Side-chain substitutions in a minibinder against ribosomal RNA small subunit methyltransferase A

The target is ribosomal RNA small subunit methyltransferase A, an enzyme that methylates adenines in the RNA of the small ribosomal subunit. The site is a stretch of beta sheet with its neighbouring loops and helices, approached by a helical binder of 94 residues.

Target sequence: MAAIDGLPPLRDVIQRHGLDAKKSLGQNFLFDLNLTQKIARTAGPLDGVTVIEVGPGPGGLTRAILSLGAKKVIAVERDSRCLPVLAEIEAHYPGRLEVIEGDALKTDFEALVPAGEPVRIIANLPYNVGTQLLVNWLLPREWPPFWLSMTLMFQKEVGQRIVAEEGDNHYGRLGVLAGWRTVSEMAFDVPPQAFSPPPKVTSTVVHLLPKDKPLPCDVAKLERVTEAAFGQRRKMLRQSVKSLGGETLLEKAGIDPTRRAETLSVEEFVTLANCL

Starting binder: EDSASERALELEREWLEKLRQRLLRRADSRRSRRRRGGSSRSLRRRQRRRQQIEQAMRDYPGSSRYRRYRYAFRSRSSSASRSARRARRRRRRS

Structure prediction before any mutation:
Amino acid sequence: MAAIDGLPPLRDVIQRHGLDAKKSLGQNFLFDLNLTQKIARTAGPLDGVTVIEVGPGPGGLTRAILSLGAKKVIAVERDSRCLPVLAEIEAHYPGRLEVIEGDALKTDFEALVPAGEPVRIIANLPYNVGTQLLVNWLLPREWPPFWLSMTLMFQKEVGQRIVAEEGDNHYGRLGVLAGWRTVSEMAFDVPPQAFSPPPKVTSTVVHLLPKDKPLPCDVAKLERVTEAAFGQRRKMLRQSVKSLGGETLLEKAGIDPTRRAETLSVEEFVTLANCL
Amino acid sequence: EDSASERALELEREWLEKLRQRLLRRADSRRSRRRRGGSSRSLRRRQRRRQQIEQAMRDYPGSSRYRRYRYAFRSRSSSASRSARRARRRRRRS
Repeated sequence: MAAIDGLPPLRDVIQRHGLDAKKSLGQNFLFDLNLTQKIARTAGPLDGVTVIEVGPGPGGLTRAILSLGAKKVIAVERDSRCLPVLAEIEAHYPGRLEVIEGDALKTDFEALVPAGEPVRIIANLPYNVGTQLLVNWLLPREWPPFWLSMTLMFQKEVGQRIVAEEGDNHYGRLGVLAGWRTVSEMAFDVPPQAFSPPPKVTSTVVHLLPKDKPLPCDVAKLERVTEAAFGQRRKMLRQSVKSLGGETLLEKAGIDPTRRAETLSVEEFVTLANCL
Repeated sequence: EDSASERALELEREWLEKLRQRLLRRADSRRSRRRRGGSSRSLRRRQRRRQQIEQAMRDYPGSSRYRRYRYAFRSRSSSASRSARRARRRRRRS
């Protein structure tokens, strides 16, 4: 008896399909029904919304999203062993789940959804792929983006980097990029015990909403400035951005050349980029 | 139909208000971790951050997009409305 829909408990489905977590693949399956529902509810109202999900695995979060009324889930999954499980979910929710076998980093997600439809991105992301996916979703040339919100699970340290502001220990390139175009929060932590097997670190759910009119800035220039500045984060800015003009660039932007990258606000980074 | 749409929009407003409150609490907590009461510079910085959050939430484009989708869905059952919208769009192009 499934608590959220009529499908069998996730644990039974995994066992029947032989998807027991493999240490060599680094798999940690999320079984907690209260947690999957909490993640899906955190994302915002789902009625009429198409959800993009990356890496659904055996579909625990997928089922929570569908049971809470999402119009459709479009999922990208690279582990072919999960496809039969996901097909059973698709059959239970006819017309409401589409599964694409593939590499999320090579997927044009905007092309997968009809123009103008409300879209939310909800995912338990692989940690090394997840950061690059987030960057890709933050940095399209045109803004506002196709998505209404993103609700993404990361290792807690990554989440701290995303929401960080100047002066925070974890502040870096990712915090500048996210703070430029979004308002974000770490909505709640996920303890290792919510997974089987438990990972070694705490996870966190990061929620991001796009700004309507972020400060105008060329994406490539902001990336160049933040890469240079944080590439030598312990140096004064005049040294760390020397290849971009150094003290002359900083004076043009009205920024004290003796400051370090960690002290510059998102607004100051944008100003610096706009002087390139 | 209309009742379901009104309920969905009400849930969105409630969800956004809860999010706004969490963002504001976090902004206050960041400053107060190291300081109690704070200097006038610290207070002005906190107020600026709060204002930025309030502006971003007020202007959040997802609310208007979600609302327009719900109302446009109702309008799709009227071909006359669709024709009028198309003609208006062509006239506005300049």

On the target, the strands present V183, E185, H207 and L209, while the loops supply P45, L148 and acidic residues including D47, E165, E166 and D168. Nothing here is measured: structures and outcomes alike are computed predictions. Each variant is made from the running best, initially the starting binder, and compared with it.

The first variant, A72->W in binder helix 3, ranks lower. Neither alanine nor tryptophan holds a steady contact with the target, yet the binder shifts, and its W15 loses a hydrogen bond to the backbone of target T42. Any effect of the added bulk appears to be indirect.

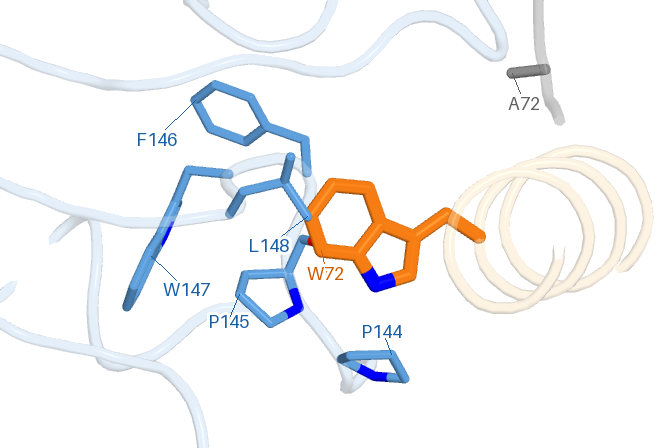
A72->W near target P144 to L148, with the old binder laid onto the new pose, the old side chain gray, the new one orange and target residues blue. Only one of the repeated predictions is pictured each time, with dashes for its possible hydrogen bonds; the text counts only contacts that most of the models share.

E12->Y, in helix 1, gives a much poorer predicted binder. Tyrosine packs against target P45, as glutamate does, but the pose changes and binder R30 loses its salt bridges to target E165 and D168. The large ring may be hard to accommodate beside the proline.

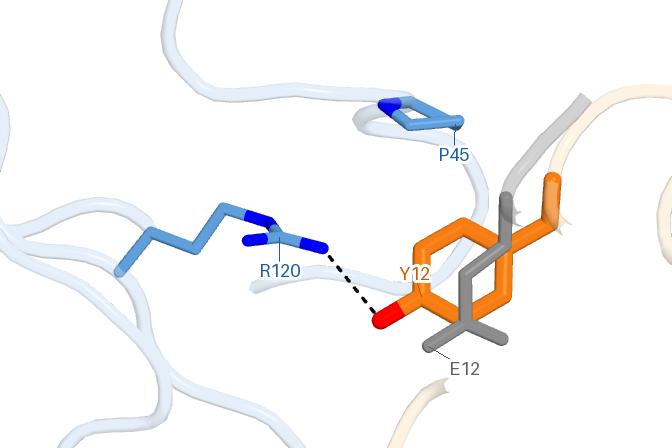
E12->Y with target P45 and R120.

With Y60->F, in the loop before helix 3, the design ranks far lower. Tyrosine hydrogen-bonds to the backbone of target L148 and lies against L148, L209 and P210. Phenylalanine keeps only the L209 contact, and the binder moves. Since the two differ by just a hydroxyl, that group probably anchors the ring.

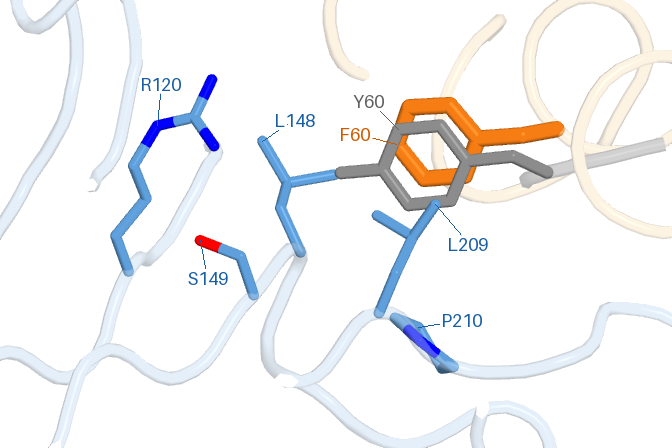
Y60->F with target R120, L148, S149, L209 and P210.

L23->N, in helix 1, also ranks far lower. Leucine rests on target V183 and E185, whereas the asparagine variant cannot be placed on the target with confidence. There are no reliable new contacts to compare, but a short polar amide is plausibly a poor cover for the nonpolar valine.

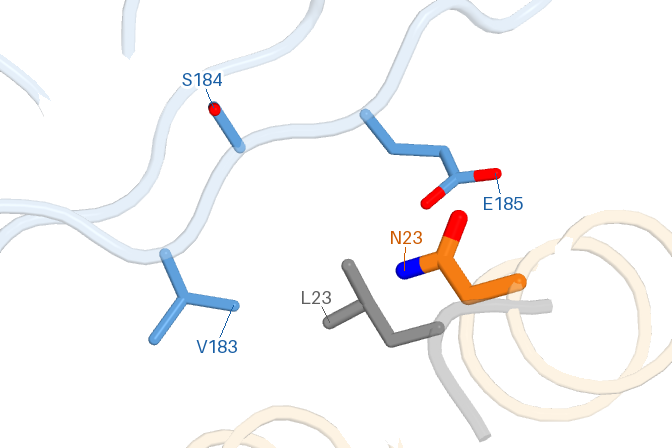
L23->N with target V183, S184 and E185.

The substitution E12->L yields a better predicted binder. The contact with target P45 persists, although binder Y66 loses its packing against target V49. Leucine probably suits the nonpolar proline ring better than a charged glutamate does, without the bulk of tyrosine. This variant becomes the running best.

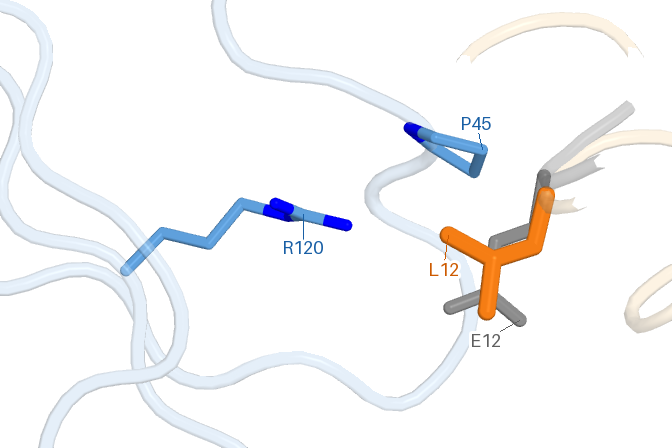
E12->L with target P45 and R120.

L19->F, also in helix 1, ranks higher. Leucine touches target E185, H207 and L209, and phenylalanine keeps all three while reaching V183, suggesting that a broad ring covers this face of the sheet more fully. Binder L11 now meets target P45 and binder R49 pairs with target E166, though a few packing contacts are lost, including that of binder W15 with target H207. The running best now carries E12->L/L19->F.

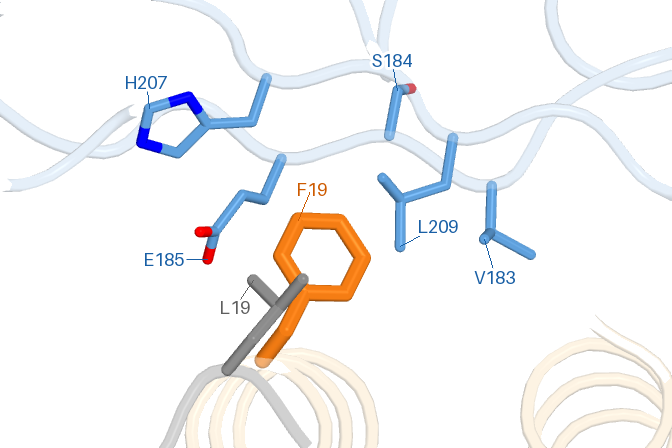
L19->F with target V183, S184, E185, H207 and L209.

Made on this new background, A72->W ranks lower. Again neither side chain steadily touches the target. Binder L12 loses target P45 and binder R49 loses its salt bridge to target E166, but the contacts do not reveal why a change at position 72 should do this.

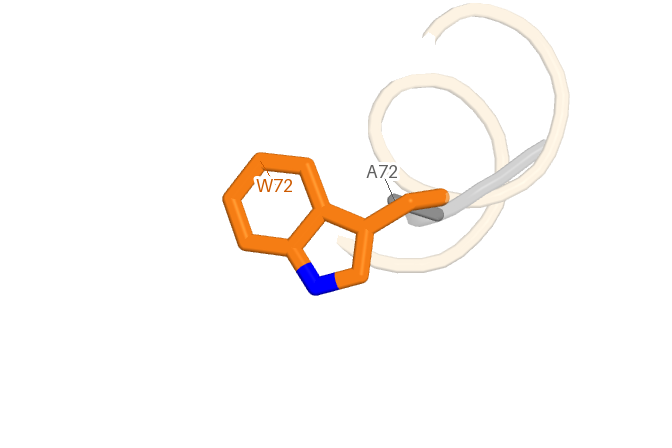
A72->W, with no target residue close enough to be drawn.

L16->W, in helix 1, makes a far poorer predicted binder. Both residues only graze target L209, so the larger ring adds no real packing. The pose shifts, separating binder F19 from target V183 and breaking the hydrogen bond from binder W15 to target T42. New salt bridges from binder R45 and R48 to the target's acidic loop evidently do not compensate.

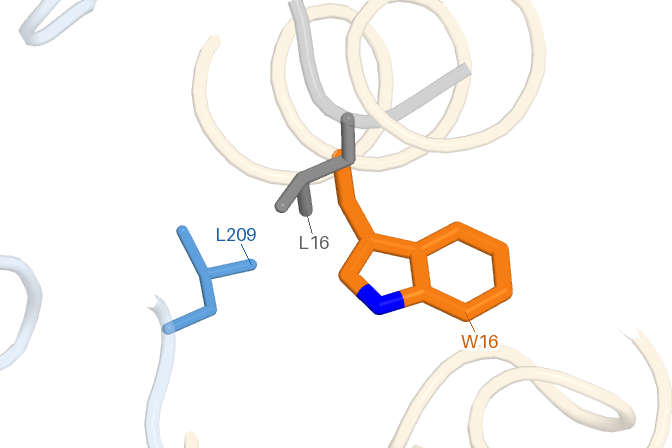
L16->W with target L209.

A87->L, in helix 4, leaves the ranking about the same. Neither residue has a lasting target contact, so the extra nonpolar surface presumably has nothing to bind. The running best keeps alanine.

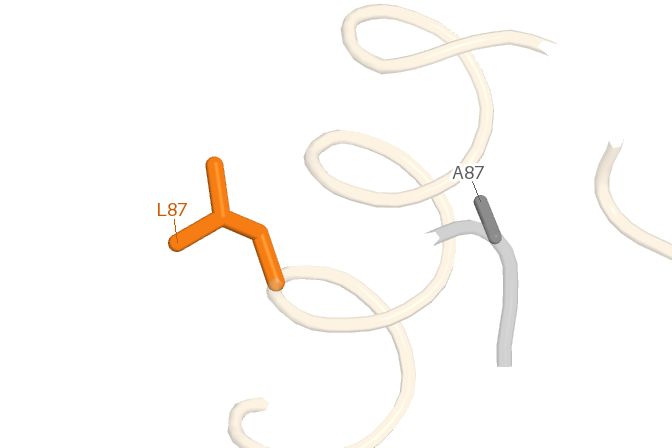
A87->L, with the old binder laid onto the new pose and no target residue close enough to be drawn.

After F19->Y, the design ranks much lower. Tyrosine forms hydrogen bonds to the backbone of target V183 and H207, but gives up phenylalanine's packing on V183, and the binder is displaced. A likely reading is that satisfying the hydroxyl pulls the ring out of its preferred position. Additional hydrogen bonds need not improve a predicted interface.

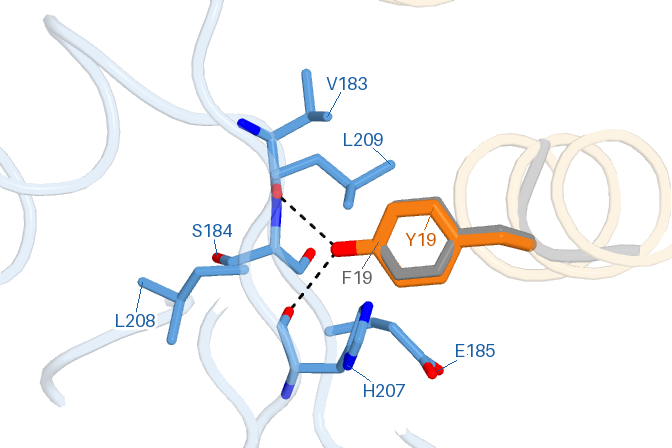
F19->Y with target V183 to E185 and H207 to L209.

W15->F, in helix 1, ranks about level with the running best. Tryptophan hydrogen-bonds to the backbone of target T42 and packs against A43, G44, P45 and L209. Phenylalanine cannot make that bond, but covers target T42 through P45 and touches H207 instead of L209. Aromatic packing thus seems sufficient here. Tryptophan is retained.

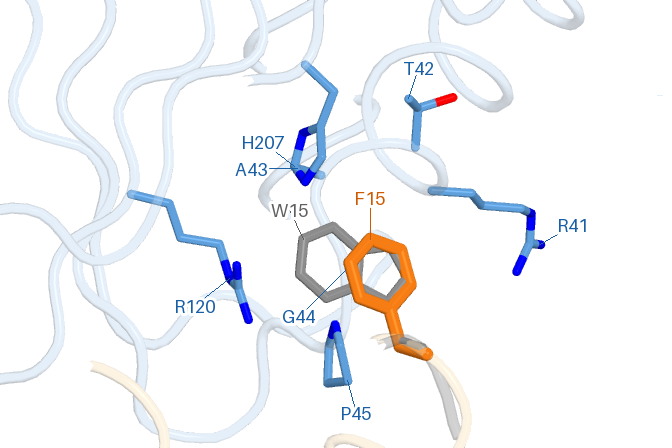
W15->F with target R41 to P45, R120 and H207.

R49->K, in helix 2, makes little difference to the ranking. Arginine forms salt bridges with target E165 and E166, while lysine keeps the E166 bridge and still lies against E165. Either positive side chain appears to suit this acidic loop, and arginine stays.

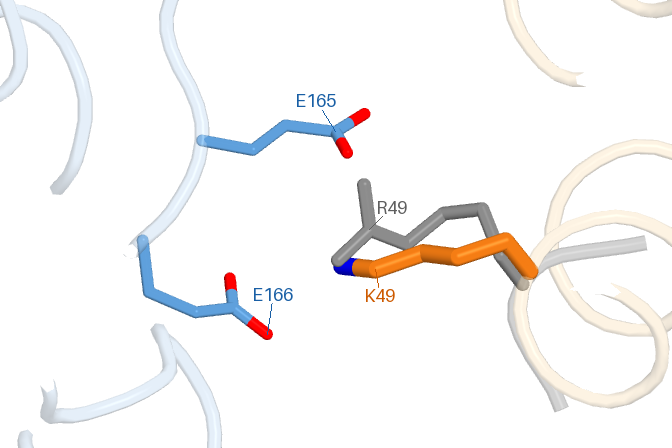
R49->K with target E165 and E166.

The charge reversal R26->E, in helix 1, ranks far lower. Arginine hydrogen-bonds to the backbone of target V163 and S184. Glutamate merely brushes V163 and E185, and the pose changes. Its carboxylate cannot donate hydrogen bonds to backbone carbonyls, and repulsion from target E185 may add to the cost.

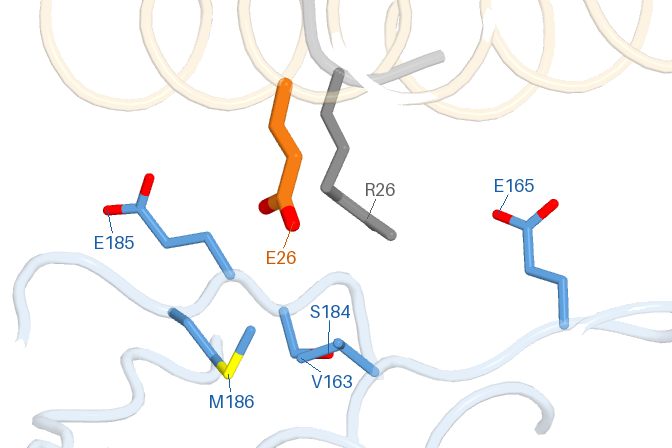
R26->E with target V163, E165, S184, E185 and M186.

Y66->H, in helix 3, produces a poorer predicted binder. Tyrosine hydrogen-bonds to the backbone of target D47 and packs on P118, whereas histidine, perhaps too short, makes no steady contact. The binder shifts, and its P61 comes away from target P144 and P210.

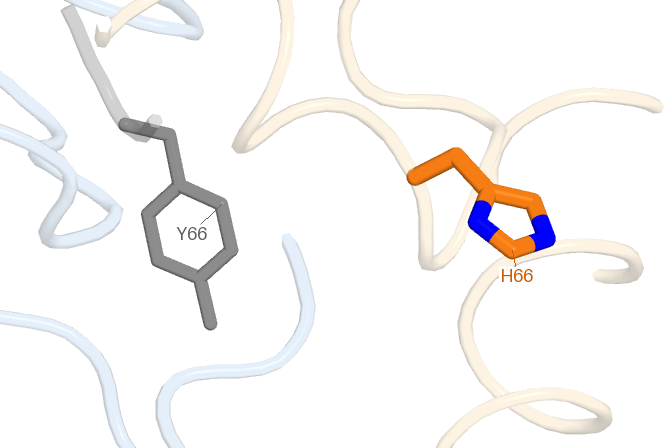
Y66->H, with the old binder laid onto the new pose and no target residue close enough to be drawn.

With R30->E, in helix 1, the ranking is essentially unchanged. Arginine forms salt bridges with target E165 and D168, and glutamate keeps no steady contact at all. These pairs may be exposed to water and contribute little, unlike the backbone bonds of binder R26 one turn away. The substitution is not carried forward.

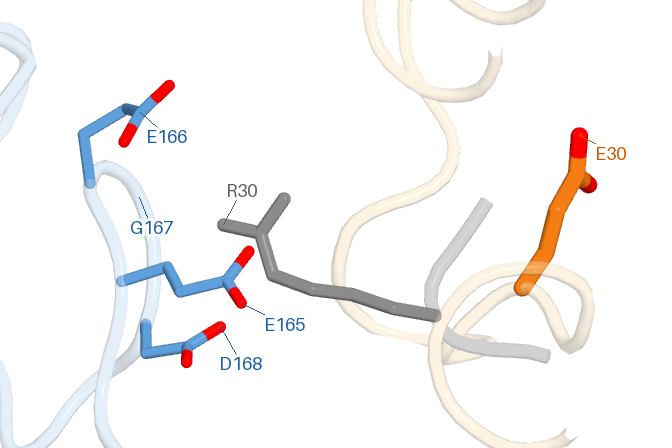
R30->E with target E165 to D168.

L16->F ranks far lower. Phenylalanine packs against target L209, which leucine only grazes, but the pose shifts. Binder W15 loses its bond to target T42, and binder R22 its packing on target E185. Both aromatic replacements at position 16 displace the binder, which suggests that there is little room for a ring.

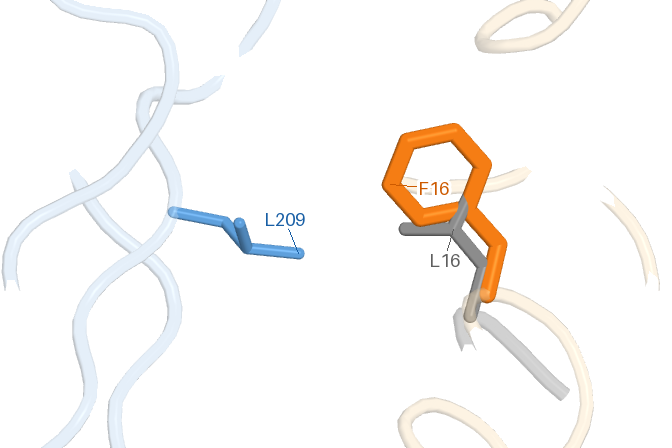
L16->F with target L209.

The best design overall is E12->L/L19->F, which ranks higher than the starting binder and has a confidently predicted interface.

Final binder: EDSASERALELLREWLEKFRQRLLRRADSRRSRRRRGGSSRSLRRRQRRRQQIEQAMRDYPGSSRYRRYRYAFRSRSSSASRSARRARRRRRRS

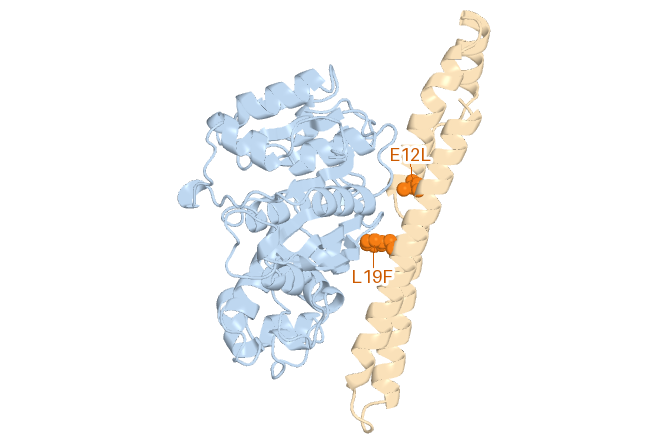
The whole final complex, with the target pale blue, the binder pale orange and the side chains that differ from the start as orange spheres.

For this target, the predictions favor a nonpolar face on binder helix 1. It carries leucine at position 12 against target P45, tryptophan or phenylalanine at 15 over target T42 to P45, phenylalanine at 19 across target V183, E185, H207 and L209, and leucine at 23 on target V183. They also favor three side chains that reach the target's backbone: arginine at binder position 26 for target V163 and S184, tyrosine at 60 for target L148, and tyrosine at 66 for target D47. Charge facing the target's acidic loop appears more forgiving, since the binder tolerates lysine at 49 and even glutamate at 30.

On the binder, the predictions argue against tyrosine at 12 or 19, bulky rings at 16, asparagine at 23, glutamate at 26, tryptophan at 72, and any trimming of the tyrosines at 60 and 66. They favor side chains that fit the existing pose, as every variant that visibly shifts it ranks lower, even when it gains contacts.